# Side-chain changes in a minibinder against a serine recombinase

The target was a serine recombinase from Nocardiaceae, and the sequence used may represent one domain of it. The site lay mostly on loops, which presented hydrophobic side chains, accessible backbone and a few charges.

Target sequence: MNAATDRQWAVRDAVLRWLLAKVTEGYRSPILDADAIGETVGWAPSPLTRDEVADASNYLYREGHVTGVPVMGIGIPRPMLTVAGRRVAKAGRSLRPANCRHEVDGGHSVLETGLLQ

Starting minibinder, 64 residues: VPPPIHLSDAEFEVAARNILDYHQGFARRNGDPVAAQQRLDQDKRAYLLSDEDRERYERWAAEQ

Backbone model:
């Protein structure tokens, strides 16, 4: 895993969080827009690019978190959260695979926190 | 009742700029006006889901 991969996961998370915010505001099919997403999630210091956001939207589409009409080079221009996507977004956790972030996996480990080795 | 598919004024500005910016970039990269027009038409269909928004785009684009 490298910095580019870390950023890619962060962009995916940002797009999903932005979509949940838009849906909560009453916009079910908002316009995919890198500047709007960056502003909503407080993205800094390296601005989100259209290509990164497009790639993230395609990922969300492939994973079943969003639906819409894919367009090469743009991603999903009018993305809509699916039921599964809304559930995952509301959980508030990163989309990154559980091996890196898994609070449940530490359930018994939490009881042994004083033994951190 | 299905939720509205029309764009607010602010959303329309974003969609219209995205369509235009991508078209200009595509035309520069490819040098094929037929392909550029086909892609522009595809983008319009993907961003502009109502007849009202499509007609609005054509008026907006004519002023650019």
């Amino acid at each position: 895993m490298n910095a580019a991969t870390d950023r890619q996961w962060a962009v995916r998370d940002a797009v999903l969080r932005w979509l949940l915010a838009k849906v909560t505001e009453g916009y079910r099919s908002p316009i995919l827009d890198a500047d709007a997403i960056g502003e909503t999630v407080g993205w800094a210091p390296s601005p989100l690019t259209r290509d990164e956001v497009a790639d993230a939207s395609n990922y969300l589409y492939r994973e079943g978190h969003v639906t819409g009409v894919p367009v090469m080079g743009i991603g999903i221009p009018r993305p809509m959260l699916t039921v599964a996507g809304r559930r995952v977004a509301k959980a508030g956790r990163s989309l990154r695979p559980a091996n890196c972030r898994h609070e449940v996996d530490g359930g018994h480990s939490v009881l042994e926190t004083g033994l951190l080795q | 009742v299905p939720p509205p598919i029309h764009l607010s004024d602010a959303e329309f500005e974003v969609a219209a700029r995205n369509i235009l910016d991508y078209h200009q970039g595509f035309a520069r990269r490819n040098g094929d006006p037929v392909a550029a027009q086909q892609r522009l038409d595809q983008d319009k269909r993907a961003y502009l889901l109502s007849d009202e928004d499509r007609e609005r785009y054509e008026r907006w684009a004519a002023e650019q």

All structures and binding effects described here were computed, and none was measured experimentally.

Initially, binder residues Leu7, Val14, Ala15 and Tyr47 gathered around target Ile31. Binder Tyr22 and Tyr47 met target Ile74, while binder Ile5, Tyr47 and Leu49 engaged target Arg78. Each step altered the current lead, the best design to that point, and was judged against it.

## Step 1: E11R and R39M

Modelling suggested that E11R with R39M greatly hindered recognition of the target. Binder Glu11, in helix 1, had grazed target Tyr27, Pro30 and Ile31, while binder Arg39, in helix 2, had hydrogen-bonded to the backbone of target Met72. Methionine's side chain cannot donate that bond, but the variant could not be placed reliably, and neither change could be blamed alone.

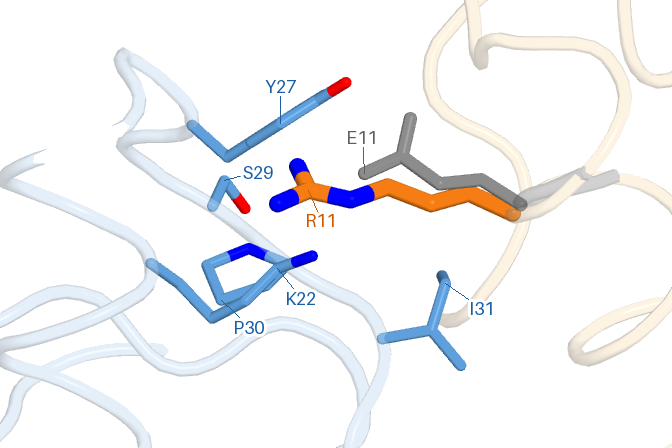
E11R overlaid on the earlier pose, with the old side chain gray, the new one orange, and target Lys22, Tyr27, Ser29, Pro30 and Ile31 blue. The close-ups each come from a single predicted structure, whose polar contacts are dashed; the text goes by what most predictions agree on, which may be fewer bonds.

## Step 2: L7F

Compared with the current lead, L7F was predicted to reduce affinity sharply. The binder's loop leucine had rested against target Ile31, and no dependable complex emerged with phenylalanine. The larger, rigid ring may have fitted this space poorly.

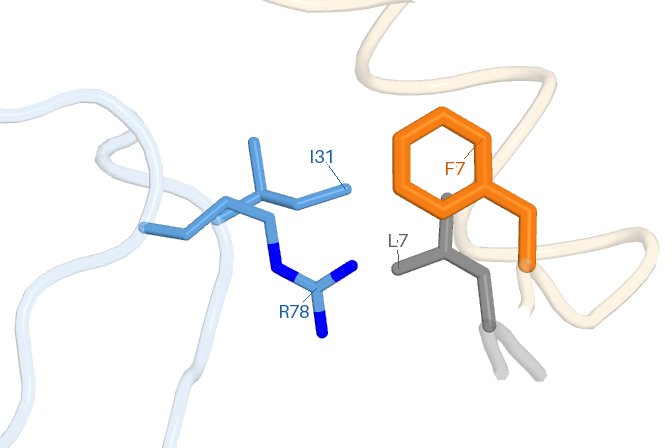
L7F beside target Ile31 and Arg78.

## Step 3: Y22K

Predicted binding after Y22K was much weaker. Binder Tyr22, in helix 1, had lain against target Ile74, whereas the variant's position on the target was uncertain. A positive charge may have been unwelcome beside that hydrophobic side chain.

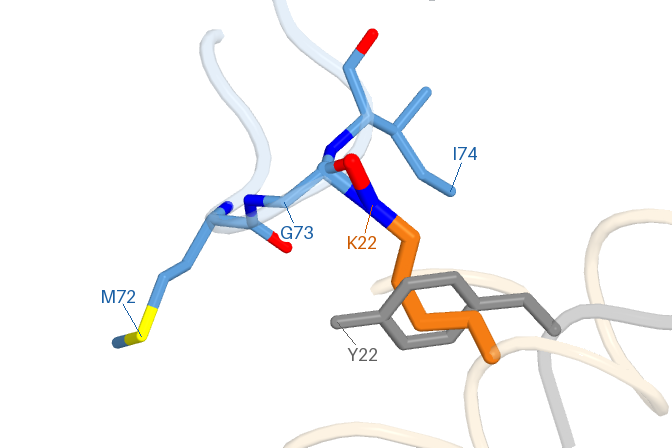
Y22K with target Met72, Gly73 and Ile74.

## Step 4: R39Y

R39Y was computed to be a probable impairment. It removed the arginine that bonded to the backbone of target Met72. Without a trustworthy bound structure, it was unclear whether tyrosine offered anything in return.

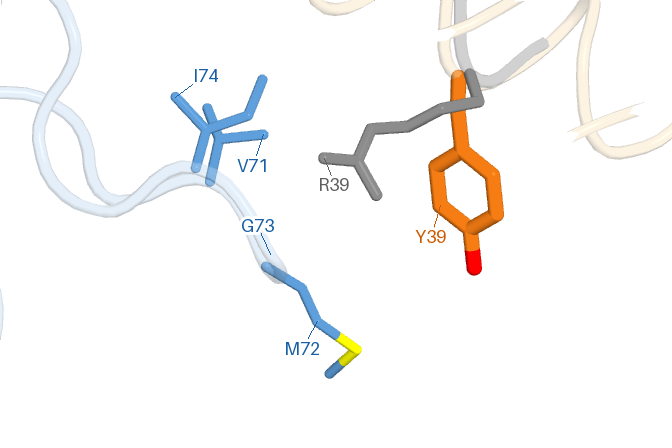
R39Y overlaid on the earlier pose, near target Val71, Met72, Gly73 and Ile74.

## Step 5: N18K

The model suggested that N18K greatly enhanced recognition. Binder Asn18, in helix 1, had only brushed target Ile31 and Leu32. Lysine packed against target Ile31 and Asp33 and formed a salt bridge with the latter. Its long aliphatic stem and charged tip plausibly suited a hydrophobic patch bordered by an acid. Although binder Tyr22 lost its packing on target Ile74, N18K was carried forward.

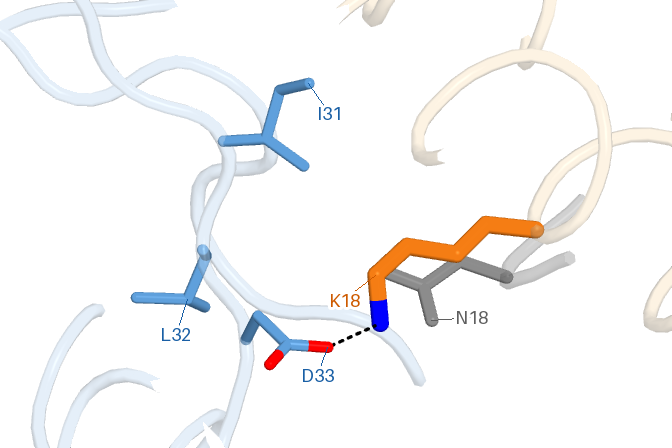
N18K with target Ile31, Leu32 and Asp33.

## Step 6: H6P

Relative to the current lead, H6P was predicted to lower affinity substantially. Neither residue at this binder loop position held a consistent contact, but neighbouring Leu7 lost the packing it had by then with target Arg78. Proline restricts the backbone and may have shifted the loop in this design.

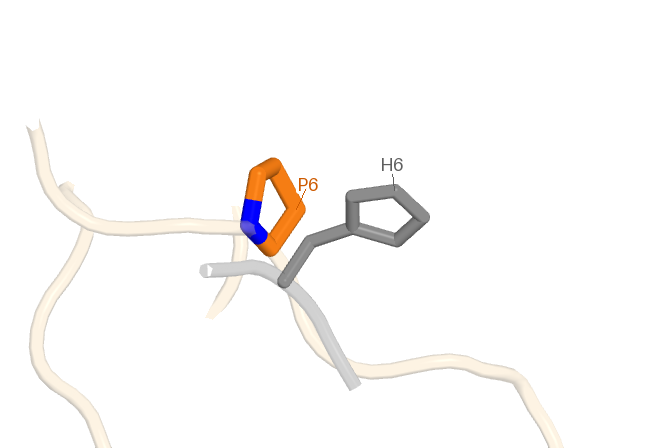
Close-up of H6P in the binder.

## Step 7: R39F

Binding after R39F was expected to be far weaker. No reliable arrangement of the two chains was found. Unlike arginine, phenylalanine has no side-chain donor for the backbone of target Met72, which may explain the decline.

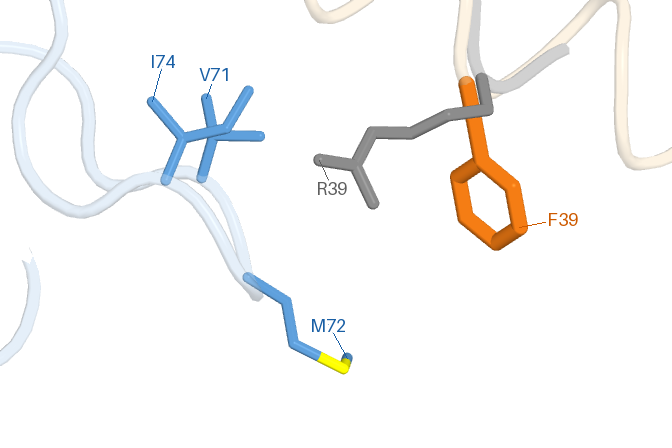
R39F superposed on the earlier pose, with target Val71, Met72 and Ile74.

## Step 8: V14L

V14L was modelled as a probable improvement. In the current lead, binder Val14 packed only against target Ile31, whereas leucine also reached target Asp33. The longer side chain apparently filled the space beside helix 1 better, although binder Glu11 lost packing on target Ile31. V14L joined N18K in the lead.

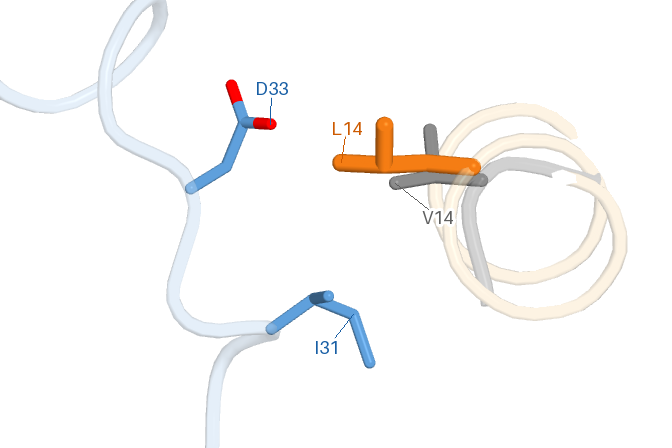
V14L beside target Ile31 and Asp33.

## Step 9: L48I

The calculations suggested that L48I severely hindered recognition. Binder Leu48, in the loop after helix 2, had made only marginal contact with target Arg78, yet the variant had no well-defined binding mode. The contacts did not explain so large an effect.

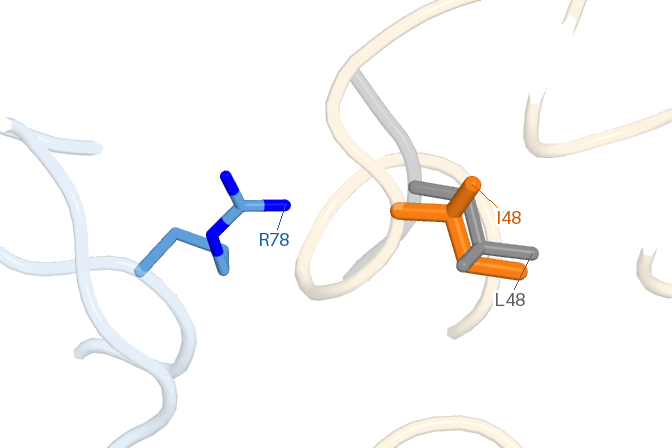
L48I overlaid on the earlier pose, near target Arg78.

## Step 10: R39F

Against the current lead, now carrying Leu14, R39F was again predicted to reduce affinity sharply. The complex was once more unresolved, consistent with a need for the hydrogen bond to target Met72 that extra packing from helix 1 could not replace.

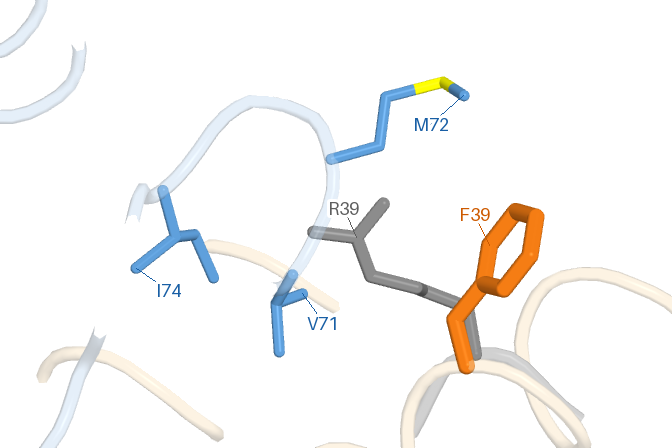
R39F laid over the earlier pose, beside target Val71, Met72 and Ile74.

## Step 11: Q42A

Computed binding after Q42A was much weaker. Binder Gln42, in helix 2, had lightly touched target Val71. Alanine kept no stable contact, while binder Pro4 gained packing on target Arg28. These small differences did not readily account for the size of the loss.

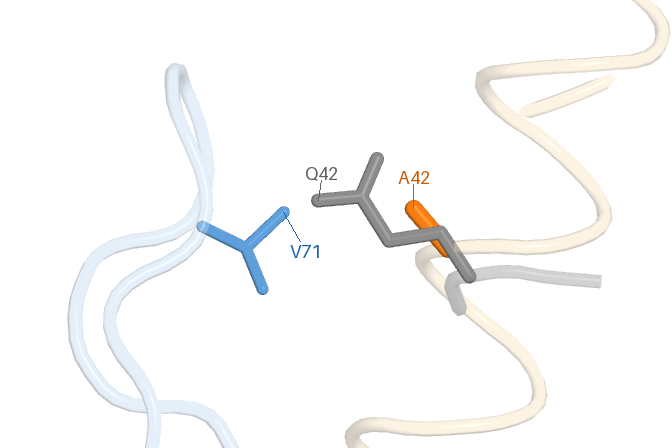
Q42A beside target Val71.

## Step 12: E11L

E11L registered in the predictions as a probable large impairment. Binder Glu11 had packed against target Tyr27, and the leucine variant could not be positioned with confidence. Losing that contact may have mattered in this background.

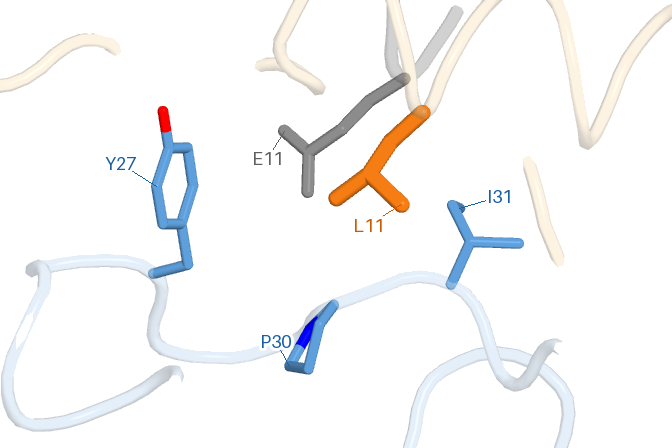
E11L superposed on the earlier pose, with target Tyr27, Pro30 and Ile31.

## Step 13: H6P and D43L

Modelling suggested that H6P with D43L enhanced recognition. Binder position 6 still made no lasting contact. In helix 2, binder Asp43 had skimmed target Val71 and Ile74, and leucine skimmed only the latter. The gains lay elsewhere: binder Asp21 formed a salt bridge with target Arg50, binder Tyr22 packed against that arginine, and binder Gln42 settled onto target Val71.

Removing a charge beside hydrophobic residues may have helped the binder seat itself. However, D43L was never tested alone, and H6P had been tested alone only in an earlier lead, so the credit belonged to the pair. Both were carried forward.

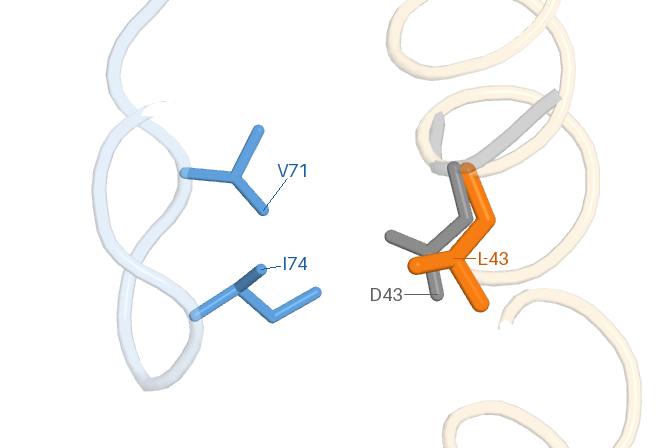
D43L with target Val71 and Ile74.

## Step 14: R39Y

Compared with the current lead, R39Y was predicted to roughly preserve affinity. Tyrosine kept the hydrogen bond to the backbone of target Met72 and packed against target Val71, while binder Ala46 gained contact with target Val69. Its hydroxyl could apparently stand in for arginine here, although the same change had fared worse in the starting design. The lead retained Arg39.

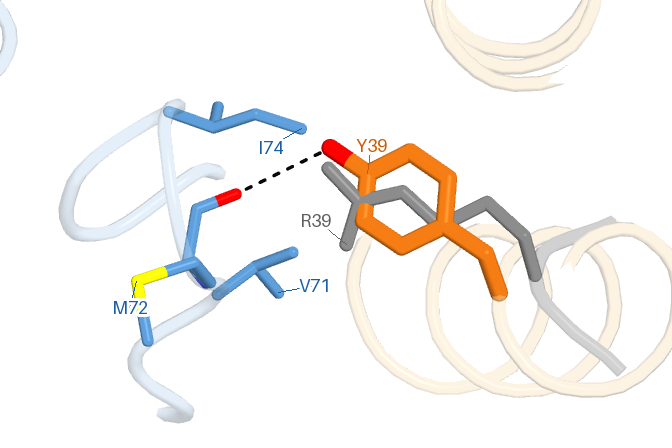
R39Y with target Val71, Met72 and Ile74.

## Step 15: Y22P

Predicted binding after Y22P was far weaker. Binder Tyr22 had contacted target Arg50 and Ile74, and the variant yielded no convincing complex. Proline lacks the backbone amide hydrogen used in helical bonding and probably distorted helix 1.

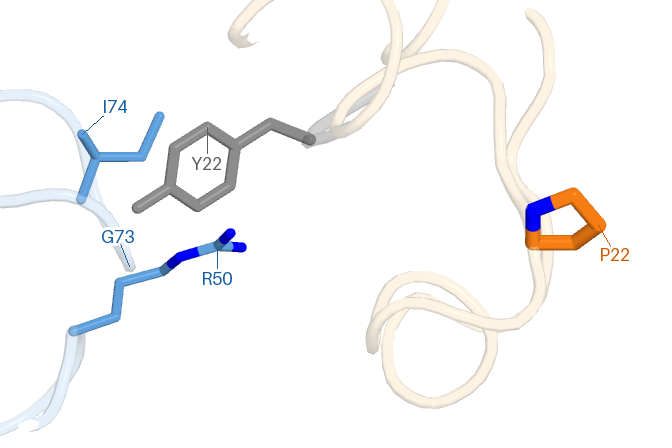
Y22P overlaid on the earlier pose, near target Arg50, Gly73 and Ile74.

## Step 16: K18L

K18L was computed to be probably neutral. Leucine gave up the lysine's packing and its salt bridge to target Asp33, only grazing target Ile31, Leu32 and Arg50. Binder Tyr22 also lost its packing on target Arg50. The contacts left this tolerance unexplained, and Lys18 stayed.

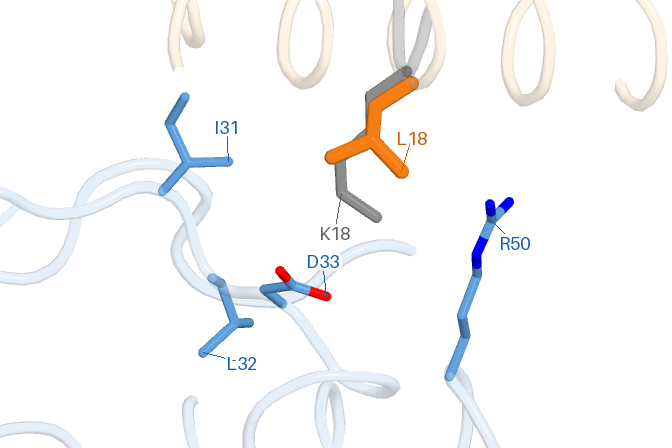
K18L with target Ile31, Leu32, Asp33 and Arg50.

## Step 17: Y22A

The model suggested that Y22A had little effect on recognition. Packing against target Arg50 and Ile74 dwindled to a faint contact with the latter. The ring thus seemed dispensable in this lead, so the earlier lysine and proline results may have reflected what those residues introduced. Tyr22 was retained.

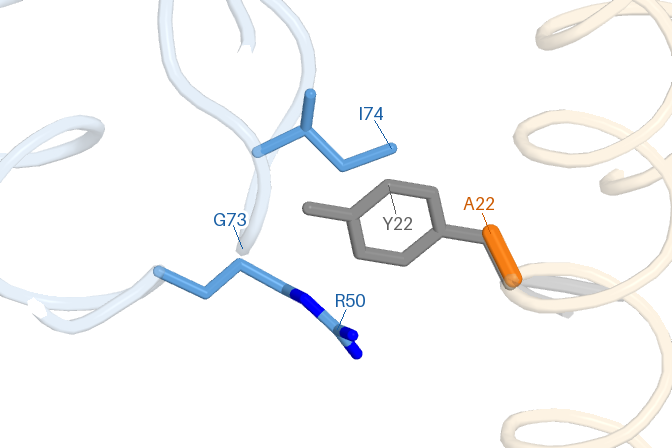
Y22A with target Arg50, Gly73 and Ile74.

## Step 18: L14R and K18V

Relative to the current lead, L14R with K18V was predicted to reduce affinity greatly. Binder Arg14 packed against target Asp33 and took over the salt bridge, while binder Val18 made no persistent contact. Neither position now covered target Ile31. This suggested that charge pairing could not replace hydrophobic packing, although the two changes were not separated.

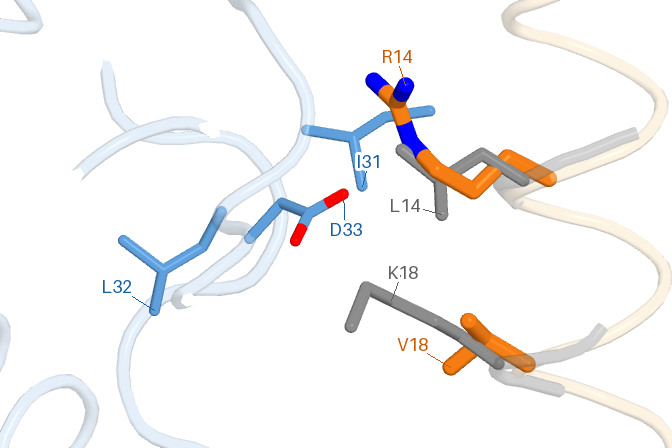
L14R and K18V with target Ile31, Leu32 and Asp33.

## Step 19: E11L and Q42W

Modelled binding after E11L with Q42W was about the same. Binder position 11 exchanged packing on target Tyr27 for packing on target Ile31, while tryptophan lost the glutamine's contact with target Val71. A hydrophobic gain may have offset the losses, but the contrast with E11L alone could have arisen from either Q42W or the newer lead. Neither change was kept.

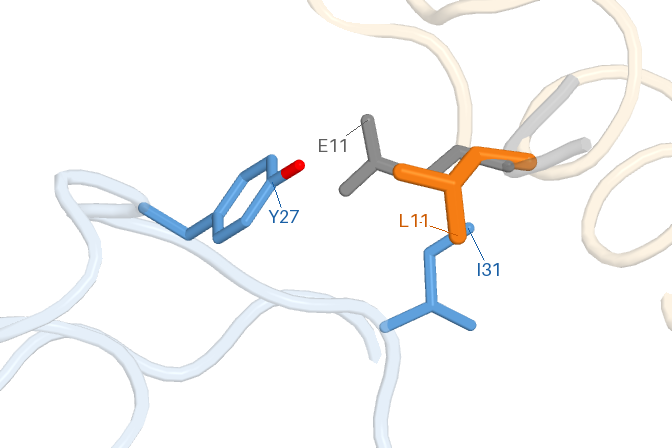
E11L beside target Tyr27 and Ile31.

## The resulting design and its interface

The best design carried H6P, V14L, N18K and D43L. It ranked far above the start in predicted binding, and its interface was modelled with confidence.

Final sequence: VPPPIPLSDAEFELAARKILDYHQGFARRNGDPVAAQQRLDQLKRAYLLSDEDRERYERWAAEQ

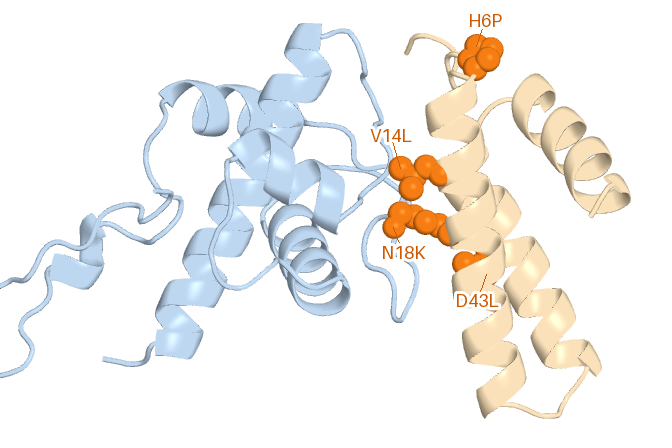
The final complex, with the target pale blue, the binder pale orange and side chains differing from the start as orange spheres.

The predictions favored hydrophobic cover of target Ile31, supplied by binder Leu7, Leu14, Ala15, Tyr47 and the stem of Lys18. Leucine was preferred to valine at position 14. At 18, lysine added a salt bridge to target Asp33, although leucine did about as well. Around this centre, binder Ala46 and Tyr47 met target Pro77, binder Tyr47 and Leu49 engaged target Arg78, and binder Asp21 paired with target Arg50, though these positions were never varied.

At binder position 39, the predictions favored a side chain able to hydrogen-bond to the backbone of target Met72: arginine throughout, or tyrosine in the final background. That background also tolerated Ala22, and Leu11 together with Trp42. Pro6 was favored only in combination with Leu43. The predictions argued against phenylalanine at 7 or 39, lysine or proline at 22, alanine at 42, isoleucine at 48, and withdrawing both 14 and 18 from target Ile31.